User: The target is Coenzyme Q-binding protein COQ10 START domain-containing protein.

Target sequence: MPTIHLTTFIQAPPSRVFDLSRSIDLHRKTMSKYGEEAVGGTRMGLMNLHETVTWKARHLGKNRLLKSKITSLKPPVSFIDEMLEGDFKSFKHEHHFKEVANGTLMIDYLHYEVPYGFLGYAVDRFYLKNYLTALLETRNQGIKAYAETDQWKRVLEGIV

Starting binder: QEEFLSEEEKRFLEVLEKLFEKFFEKYPDNPSPEAFRDFLRENRDFFEDDGIDEEFFFLFFKRVFELFDALAASAKLQ

The two are predicted to dock like this:
């Protein structure tokens, strides 16, 4: 089962990084250019234990749905989200946050399985693993940018 | 994870890997099904020796590309 492991240093408190990482509002802001919208479950704010969100995105003239759930939540140390419905065979994302001298070490483990046997194996080998790694790196740089500047206030102010 | 691949599938992947390596060297910025079709047309000798035709490679690549696009869209929603 393919696994992607990333570590990102962020000069911000663990609680801020933790909350930004589970913010539906930050996710919507960073991914809005793909025509996506939250259509079910928790549609704004911070995801909590056992909460779900259902996203809809248009792709190749078709609507794609992804439903994910927070299956573990230990503020501000870790959380896990897992796909319940979507195009992967399985998709599980572990988020870990370790306090260090001048900030937070954000650690990601992304575990996924690709459907359709041989076709899925080819997709992963030639495209998907590298794509997912780059996507996760981009996501993490976005969280870093918001956390290390005043931009986090636009996402987290009003949520206590 | 290749533990469930037949010997035929393994051989096909070897040919496909070499073909994709050449394809991405030539089209590093704009890989598309259309570019891949043009690439196959220009490199018929490469795969005709293995008994696998151009249309099969194109259709397989198209399916690979379509599945990748679907998974990429889904992954962005996480």
């Amino acid at each position: 089962m393919p696994t992607i492991h990333l570590t990102t240093f962020i000069q911000a408190p663990p609680s801020r990084v933790f909350d930004l990482s589970r913010s539906i509002d930050l996710h919507r802001k960073t991914m809005s250019k793909y025509g996506e919208e939250a259509v079910g479950g928790t549609r704004m704010g911070l995801m909590n234990l056992h909460e779900t969100v259902t996203w809809k995105a248009r792709h190749l003239g078709k609507n794609r749905l992804l439903k994910s759930k927070i299956t573990s939540l230990k503020p501000p140390v870790s959380f896990i989200d897992e796909m319940l419905e979507g195009d992967f065979k399985s998709f599980k994302h572990e988020h870990h946050f370790k306090e260090v001298a001048n900030g937070t070490l954000m650690i990601d483990y992304l575990h996924y399985e690709v459907p359709y046997g041989f076709l899925g194996y080819a997709v992963d080998r030639f495209y998907l693993k590298n794509y997912l790694t780059a996507l996760l790196e981009t996501r993490n740089q976005g969280i870093k940018a918001y956390a290390e500047t005043d931009q986090w206030k636009r996402v987290l102010e009003g949520i206590v | 994870q290749e533990e469930f691949l037949s010997e035929e599938e393994k051989r096909f992947l070897e040919v496909l890997e070499k073909l994709f390596e050449k394809f991405f060297e030539k089209y590093p910025d704009n890989p598309s099904p259309e570019a891949f079709r043009d690439f196959l047309r220009e490199n018929r000798d490469f795969f005709e020796d293995d008994g696998i035709d151009e249309e099969f490679f194109f259709l397989f690549f198209k399916r690979v590309f379509e599945l990748f696009d679907a998974l990429a869209a889904s992954a962005k929603l996480q």

Advisor: Every structure and binding outcome here comes from computation, not measurement.

User: The first mutant has L5I and V64I. Binder loop residue L5 touches target F118 and Y121, while V64, in helix 3, meets target L119, V123 and Y127. Does this damage binding?

Advisor: It doesn't; predicted binding is stable, and the starting design remains the current lead. I5 loses target F118 while I64 adds A122, so these conservative swaps may simply trade contacts.

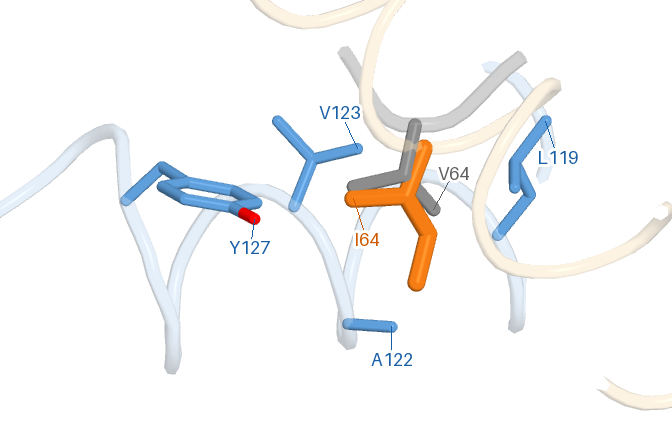
V64I beside target L119, A122, V123 and Y127, with the old side chain gray, the new one orange and target residues blue. These views use one predicted model apiece and draw its polar contacts as dashes; the description keeps to bonds found in a majority of the models.

User: How would binding shift with Q1E, L13F and L77Y? Q1 grazes the target, L13 in helix 1 contacts target F118, Y121 and F126, and loop residue L77 meets target E36, W55 and L66.

Advisor: It would probably not shift, so none is kept. The mutant cannot be placed reliably, leaving no contacts to interpret.

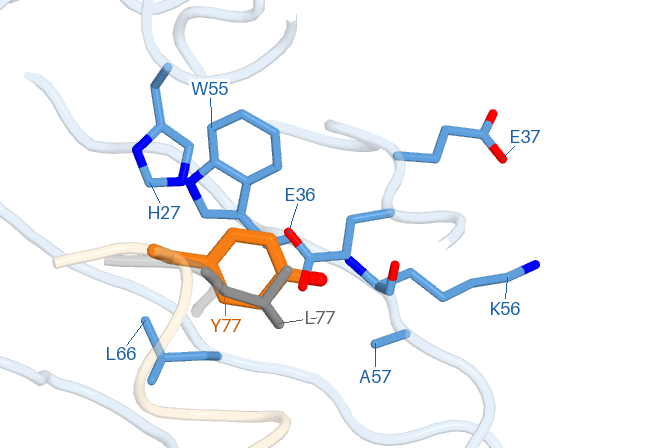
L77Y near target H27, E36, W55 and L66.

User: Is L13K alone, putting a charge against those target aromatics, going to bind worse?

Advisor: No, about equally in the prediction, and it is dropped. K13 retains only target Y121, but binder E21 gains a salt bridge to target R125 as E17 loses its own. Such rearrangements may cushion the lost packing.

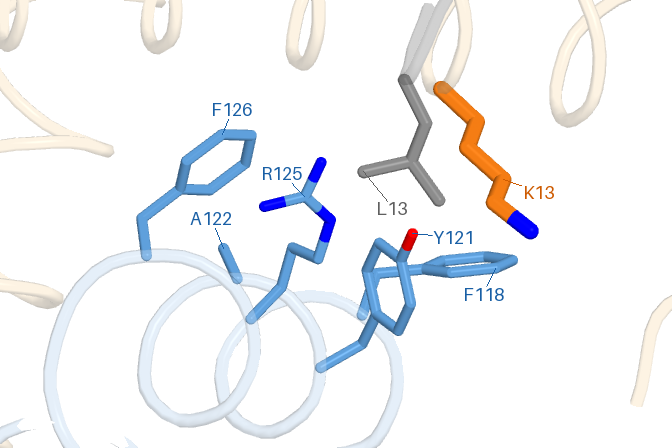
L13K near target F118, Y121 and F126.

User: E9, in helix 1, rests against target F118. Briefly, what is the expected effect of E9Q?

Advisor: It is expected to enhance binding, and becomes the current lead. Q9 touches the same ring, so contacts don't explain the gain. A neutral amide may suit that nonpolar neighbor better than a charge.

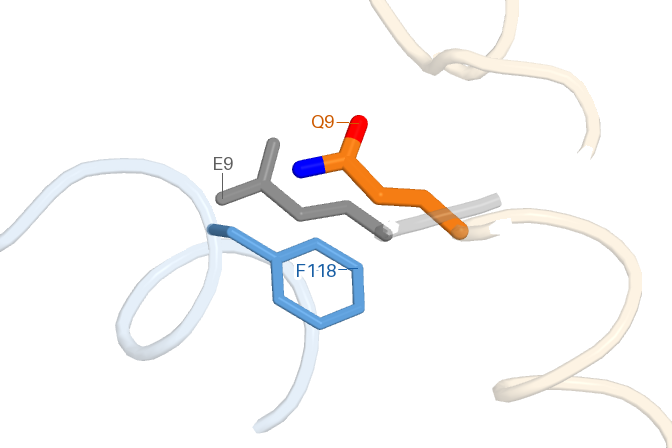
E9Q beside target F118.

User: What happens if we go with A70H? This helix 3 alanine only brushes target R64 and D87.

Advisor: Nothing really; predicted binding is roughly unchanged, and A70 stays. H70 hydrogen-bonds to both residues, but those bonds may merely replace ones made with water.

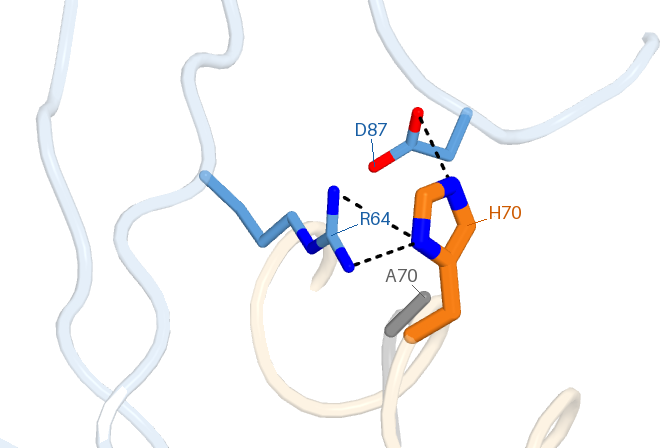
A70H with target R64 and D87.

User: Assess whether L13P, A72V and A75G damage binding. L13 sits against the target aromatics, A72 in helix 3 touches target Y131, and loop residue A75 touches target F88.

Advisor: They do; predicted binding suffers badly, and all are discarded. No trustworthy pose emerges. Proline may disrupt helix 1, though its effect is not isolated.

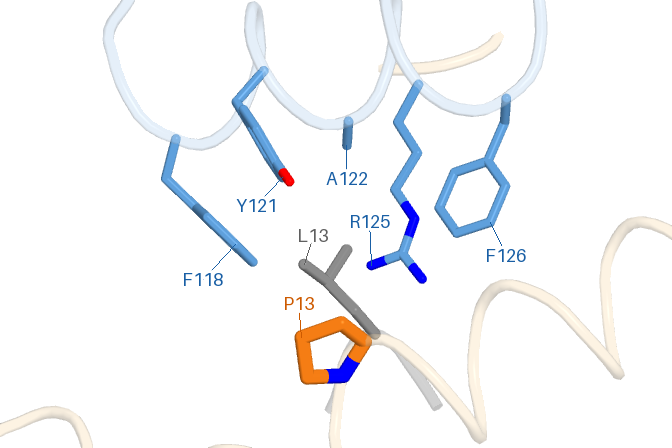
L13P laid onto the earlier design's pose, near target F118, Y121 and F126.

User: How would binding shift with F60V, F68L and Q78V? In helix 3, F60 contacts target F118, L119 and A122, and F68 contacts target Y127, L128 and Y131. Terminal Q78 hydrogen-bonds to target H27 and S68.

Advisor: It would likely weaken, so the current lead stands. The pose is uncertain. Removing both rings could thin the hydrophobic face, but no single edit can be blamed.

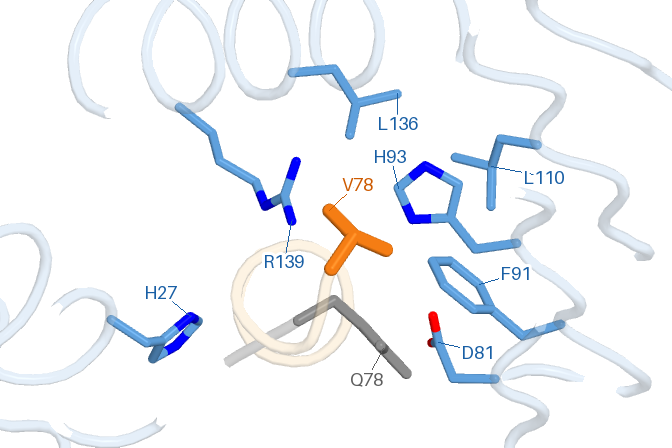
Q78V near target H27, D81, F91 and R139.

User: E17, in helix 1, forms a salt bridge with target R125 and touches F126. Is E17D going to bind worse?

Advisor: No, about equally by prediction, and E17 stays. D17 preserves both interactions, suggesting the shorter acid reaches far enough.

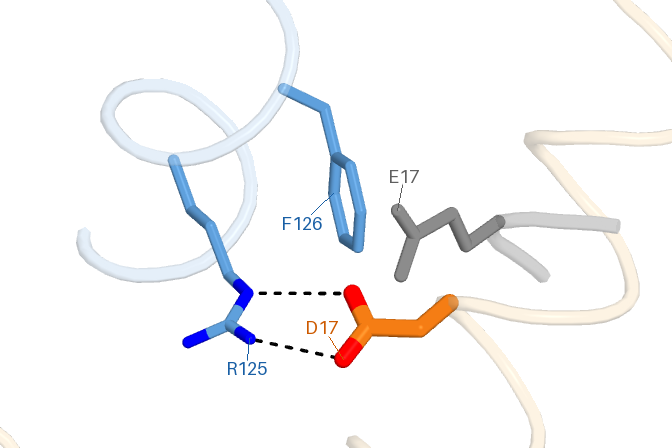
E17D with target R125 and F126.

User: L71, in helix 3, lies against target D87, F88 and L128. What is the expected effect of L71V?

Advisor: No effect is expected, and it isn't adopted. V71 exchanges target D87 for Y131 as the pose shifts. A smaller hydrophobic residue seems workable here.

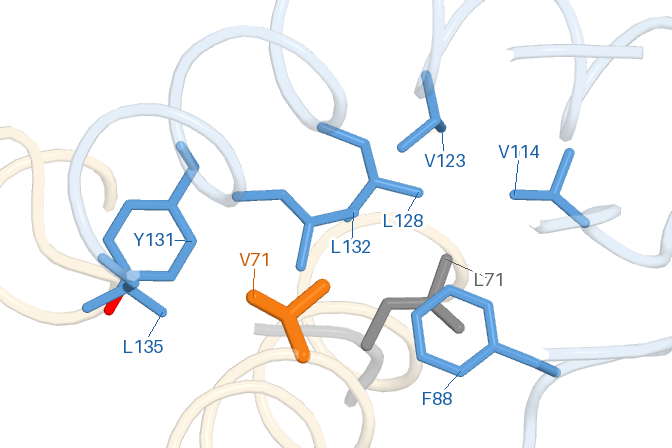
L71V near target F88, L128 and Y131.

User: What happens with F68Y and L77R? F68 contacts target Y127, L128 and Y131, and L77 contacts target E36, W55 and L66.

Advisor: Predicted binding gets weaker, and neither is kept. Both add polarity among largely hydrophobic neighbors, a possible cost, but the pose is too uncertain to tell.

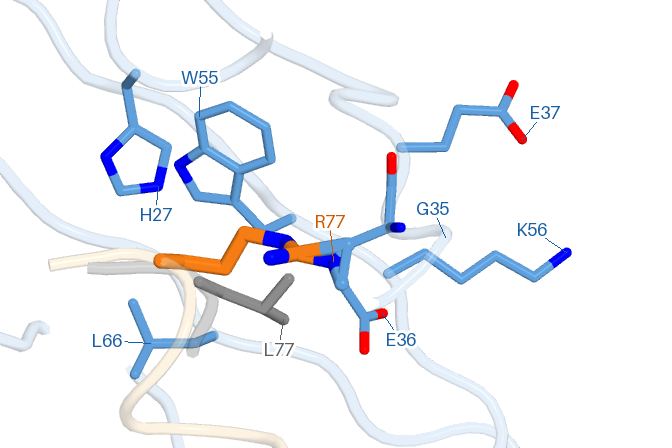
L77R near target E36, W55 and L66.

User: Assess whether F20I and S74G damage binding. F20, in helix 1, touches target F126 and Y127, while loop residue S74 skims target L66, D87 and F88.

Advisor: They don't; predicted binding improves, making this the current lead. I20 retains only target F126, and G74 makes little contact. Binder K76 now reaches target W55 and L66, and binder L77 reaches target F91. Glycine may let the tail resettle, though the edits aren't separated.

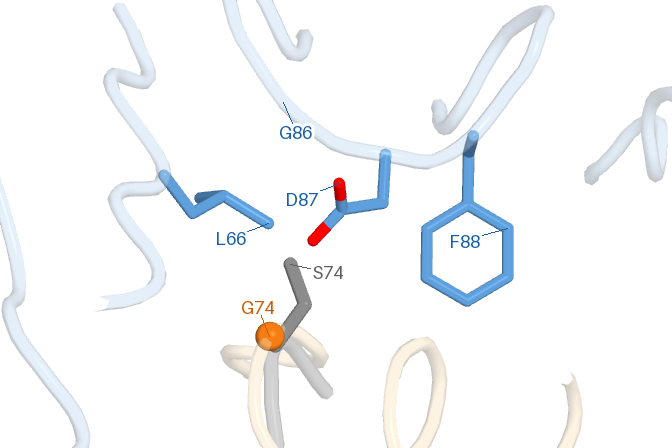
S74G near target L66, D87 and F88.

User: How would binding shift with V64M and Q78V? V64 touches target L119, V123 and Y127. Q78 now meets target M47, with its backbone hydrogen-bonded to target R139.

Advisor: It would probably strengthen, and both join the current lead. M64 adds target A122 and F126, while V78 adds D81 and keeps the backbone bond. Flexible methionine may fill the hydrophobic surface better, but the credit is shared.

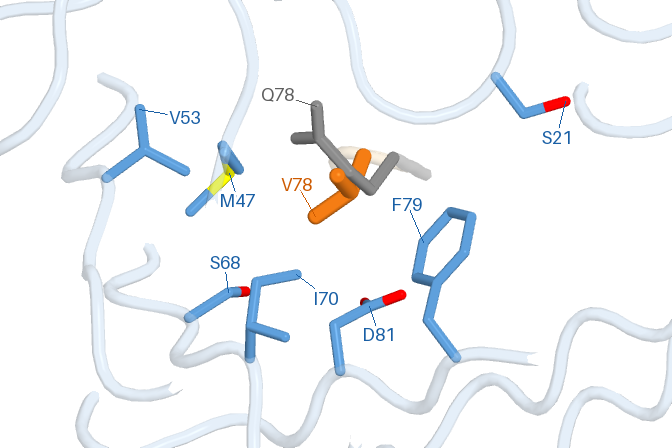
Q78V near target M47, I70 and D81.

User: Is a mutant with F23Q, A73G and A75R going to bind worse? F23 has no consistent target contact, A73 in helix 3 touches target H59 and R64, and A75 touches target F88.

Advisor: No, predicted binding is about equal, and none is retained. Q23 still lacks a partner, G73 makes only glancing contact, and R75 just brushes target E36, L66 and L135, apparently adding little.

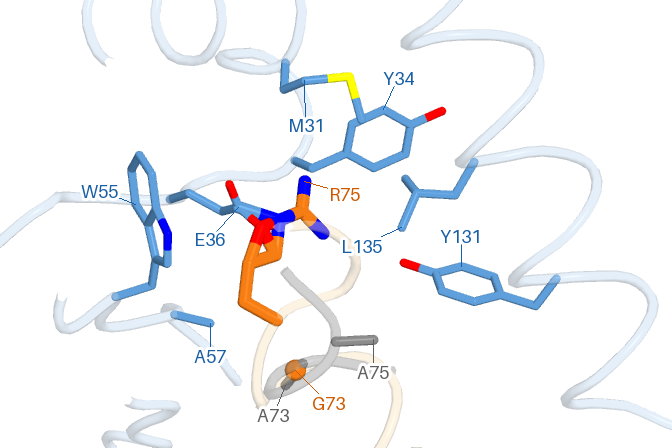
A75R and A73G near target E36, A57 and L135.

User: What is the expected effect of F24R, A72T and A75R? F24, in helix 1, touches target Y127. A72 touches target Y131 and bonds to it through the backbone, and A75 touches target F88.

Advisor: They are expected to enhance binding, giving the new current lead. R24 hydrogen-bonds to the backbone of target F126, T72 stays against Y131, and R75 forms a salt bridge with E36. These polar links may help, though A75R brought no gain with its previous partners.

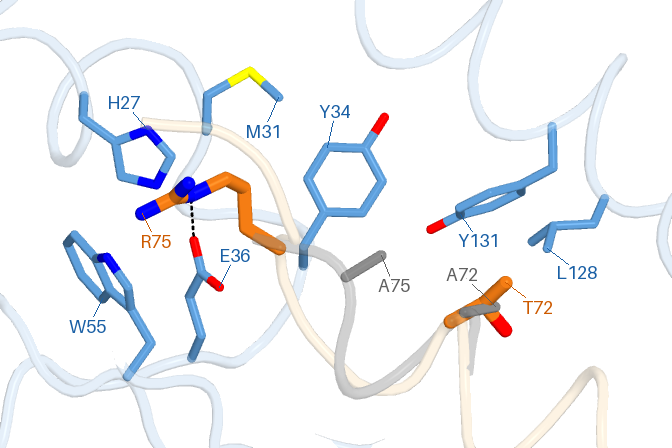
A75R and A72T near target Y34, E36 and Y131, with the old binder laid onto the new pose.

User: F61, in helix 3, touches target Y127. What happens with F61Y?

Advisor: Predicted binding is roughly unchanged, so F61 stays. The new hydroxyl hydrogen-bonds to target Y127, but binder R75 loses its salt bridge, perhaps offsetting that.

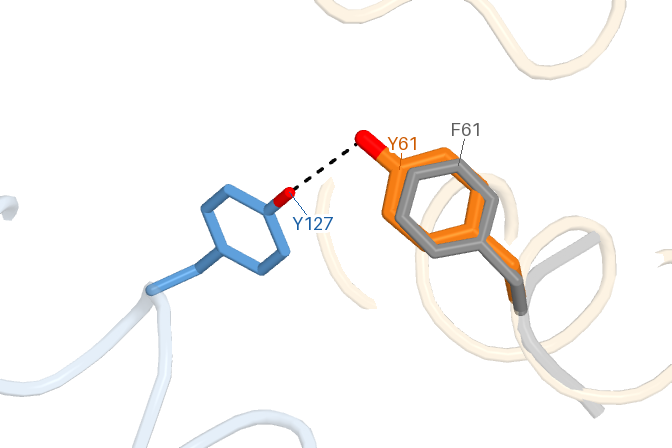
F61Y beside target Y127.

User: Assess whether I20L, K76Y and V78L damage binding. I20 touches target F126 and Y127, K76 in the tail touches target F91, and V78 bonds through its backbone to target R139.

Advisor: They don't; predicted binding improves, and this becomes the current lead. L20 keeps its partners, and L78 meets target M47 and D81 while keeping the backbone bond. Y76 nestles among target L66, M83, G86, F88 and F91 and hydrogen-bonds to the D87 backbone. A ring with a polar tip plausibly suits that pocket, though no mutant tests it alone.

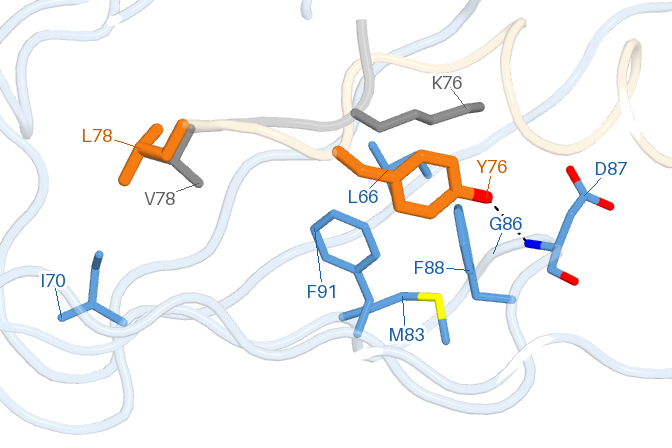
V78L and K76Y near target L66, M83, D87, F88 and F91.

User: How would binding shift with F61W, L71N and A73V? F61 now only grazes target Y127, L71 contacts target D87, F88 and L128, and A73 touches target H59.

Advisor: It would likely weaken sharply, so all are rejected. The pose moves: W61 has no steady partner, N71 meets target Y34, and V73 meets Y131, L132 and L135. Binder R63 and M64 lose target L119. Since valine was tolerated at position 71, asparagine's polarity is a suspect, though not an isolated one.

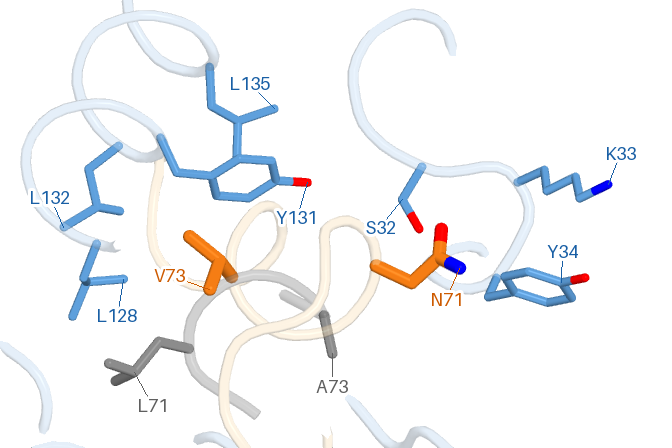
L71N and A73V near target Y34, Y131 and L135, with the old binder laid onto the new pose.

User: Is L5F with F68L going to bind worse? L5 touches target F118 and Y121, and F68 touches target V123, Y127, L128 and Y131.

Advisor: No, about equally in the prediction, and the current lead stands. F5 keeps both partners and L68 loses only target Y131, so position 68 may not require a ring.

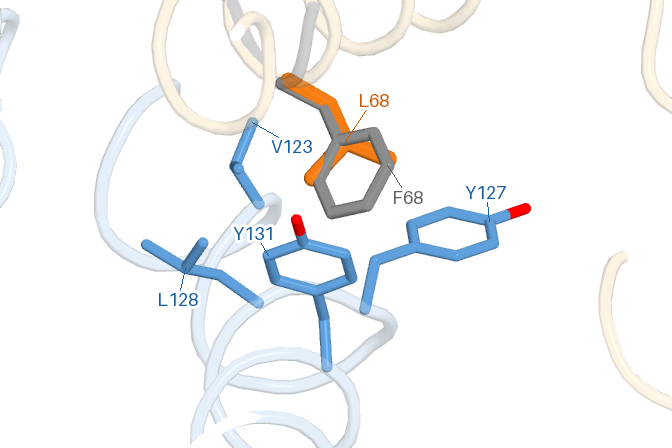
F68L near target V123, Y127, L128 and Y131.

User: Which design is best overall, and what does this target want?

Advisor: The best carries E9Q, F20L, F24R, V64M, A72T, S74G, A75R, K76Y and Q78L. It is predicted to bind far better than the start, with a confidently modelled interface.

Final binder: QEEFLSEEQKRFLEVLEKLLEKFREKYPDNPSPEAFRDFLRENRDFFEDDGIDEEFFFLFFKRMFELFDALTAGRYLL

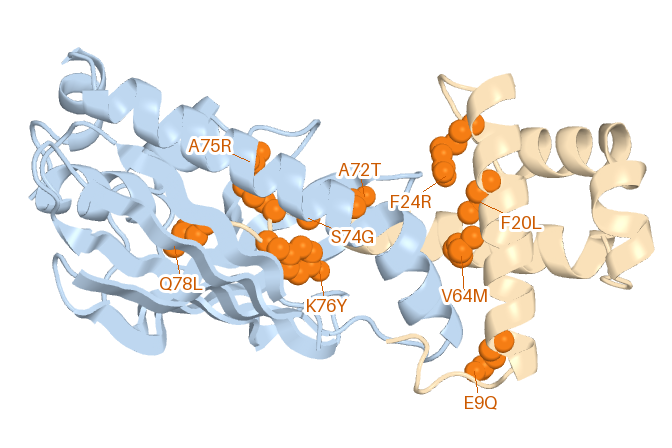
The final complex, with the target pale blue, the binder pale orange and side chains that differ from the start as orange spheres.

The predictions favor a broad hydrophobic face against the target's helical surface from F118 to Y131. Binder L13, L16, L20, F60, M64, L67, F68 and L71 supply it, although position 13 tolerates lysine. Beside this face, neutral glutamine is preferred to glutamate at binder position 9, and either acid at 17 can pair with target R125.

In the tail, the predictions favor a combination: flexible G74, R75 near target E36, aromatic Y76 against target F88 and F91, and hydrophobic residues at 77 and 78, whose backbones bond to target H27 and R139.

Extra hydrogen bonds from binder positions 61 and 70 bring no predicted gain. The changes to avoid, each seen only in combination, are proline within helix 1, shrinking F60 and F68 together, asparagine at 71, and added polarity at 68 and 77.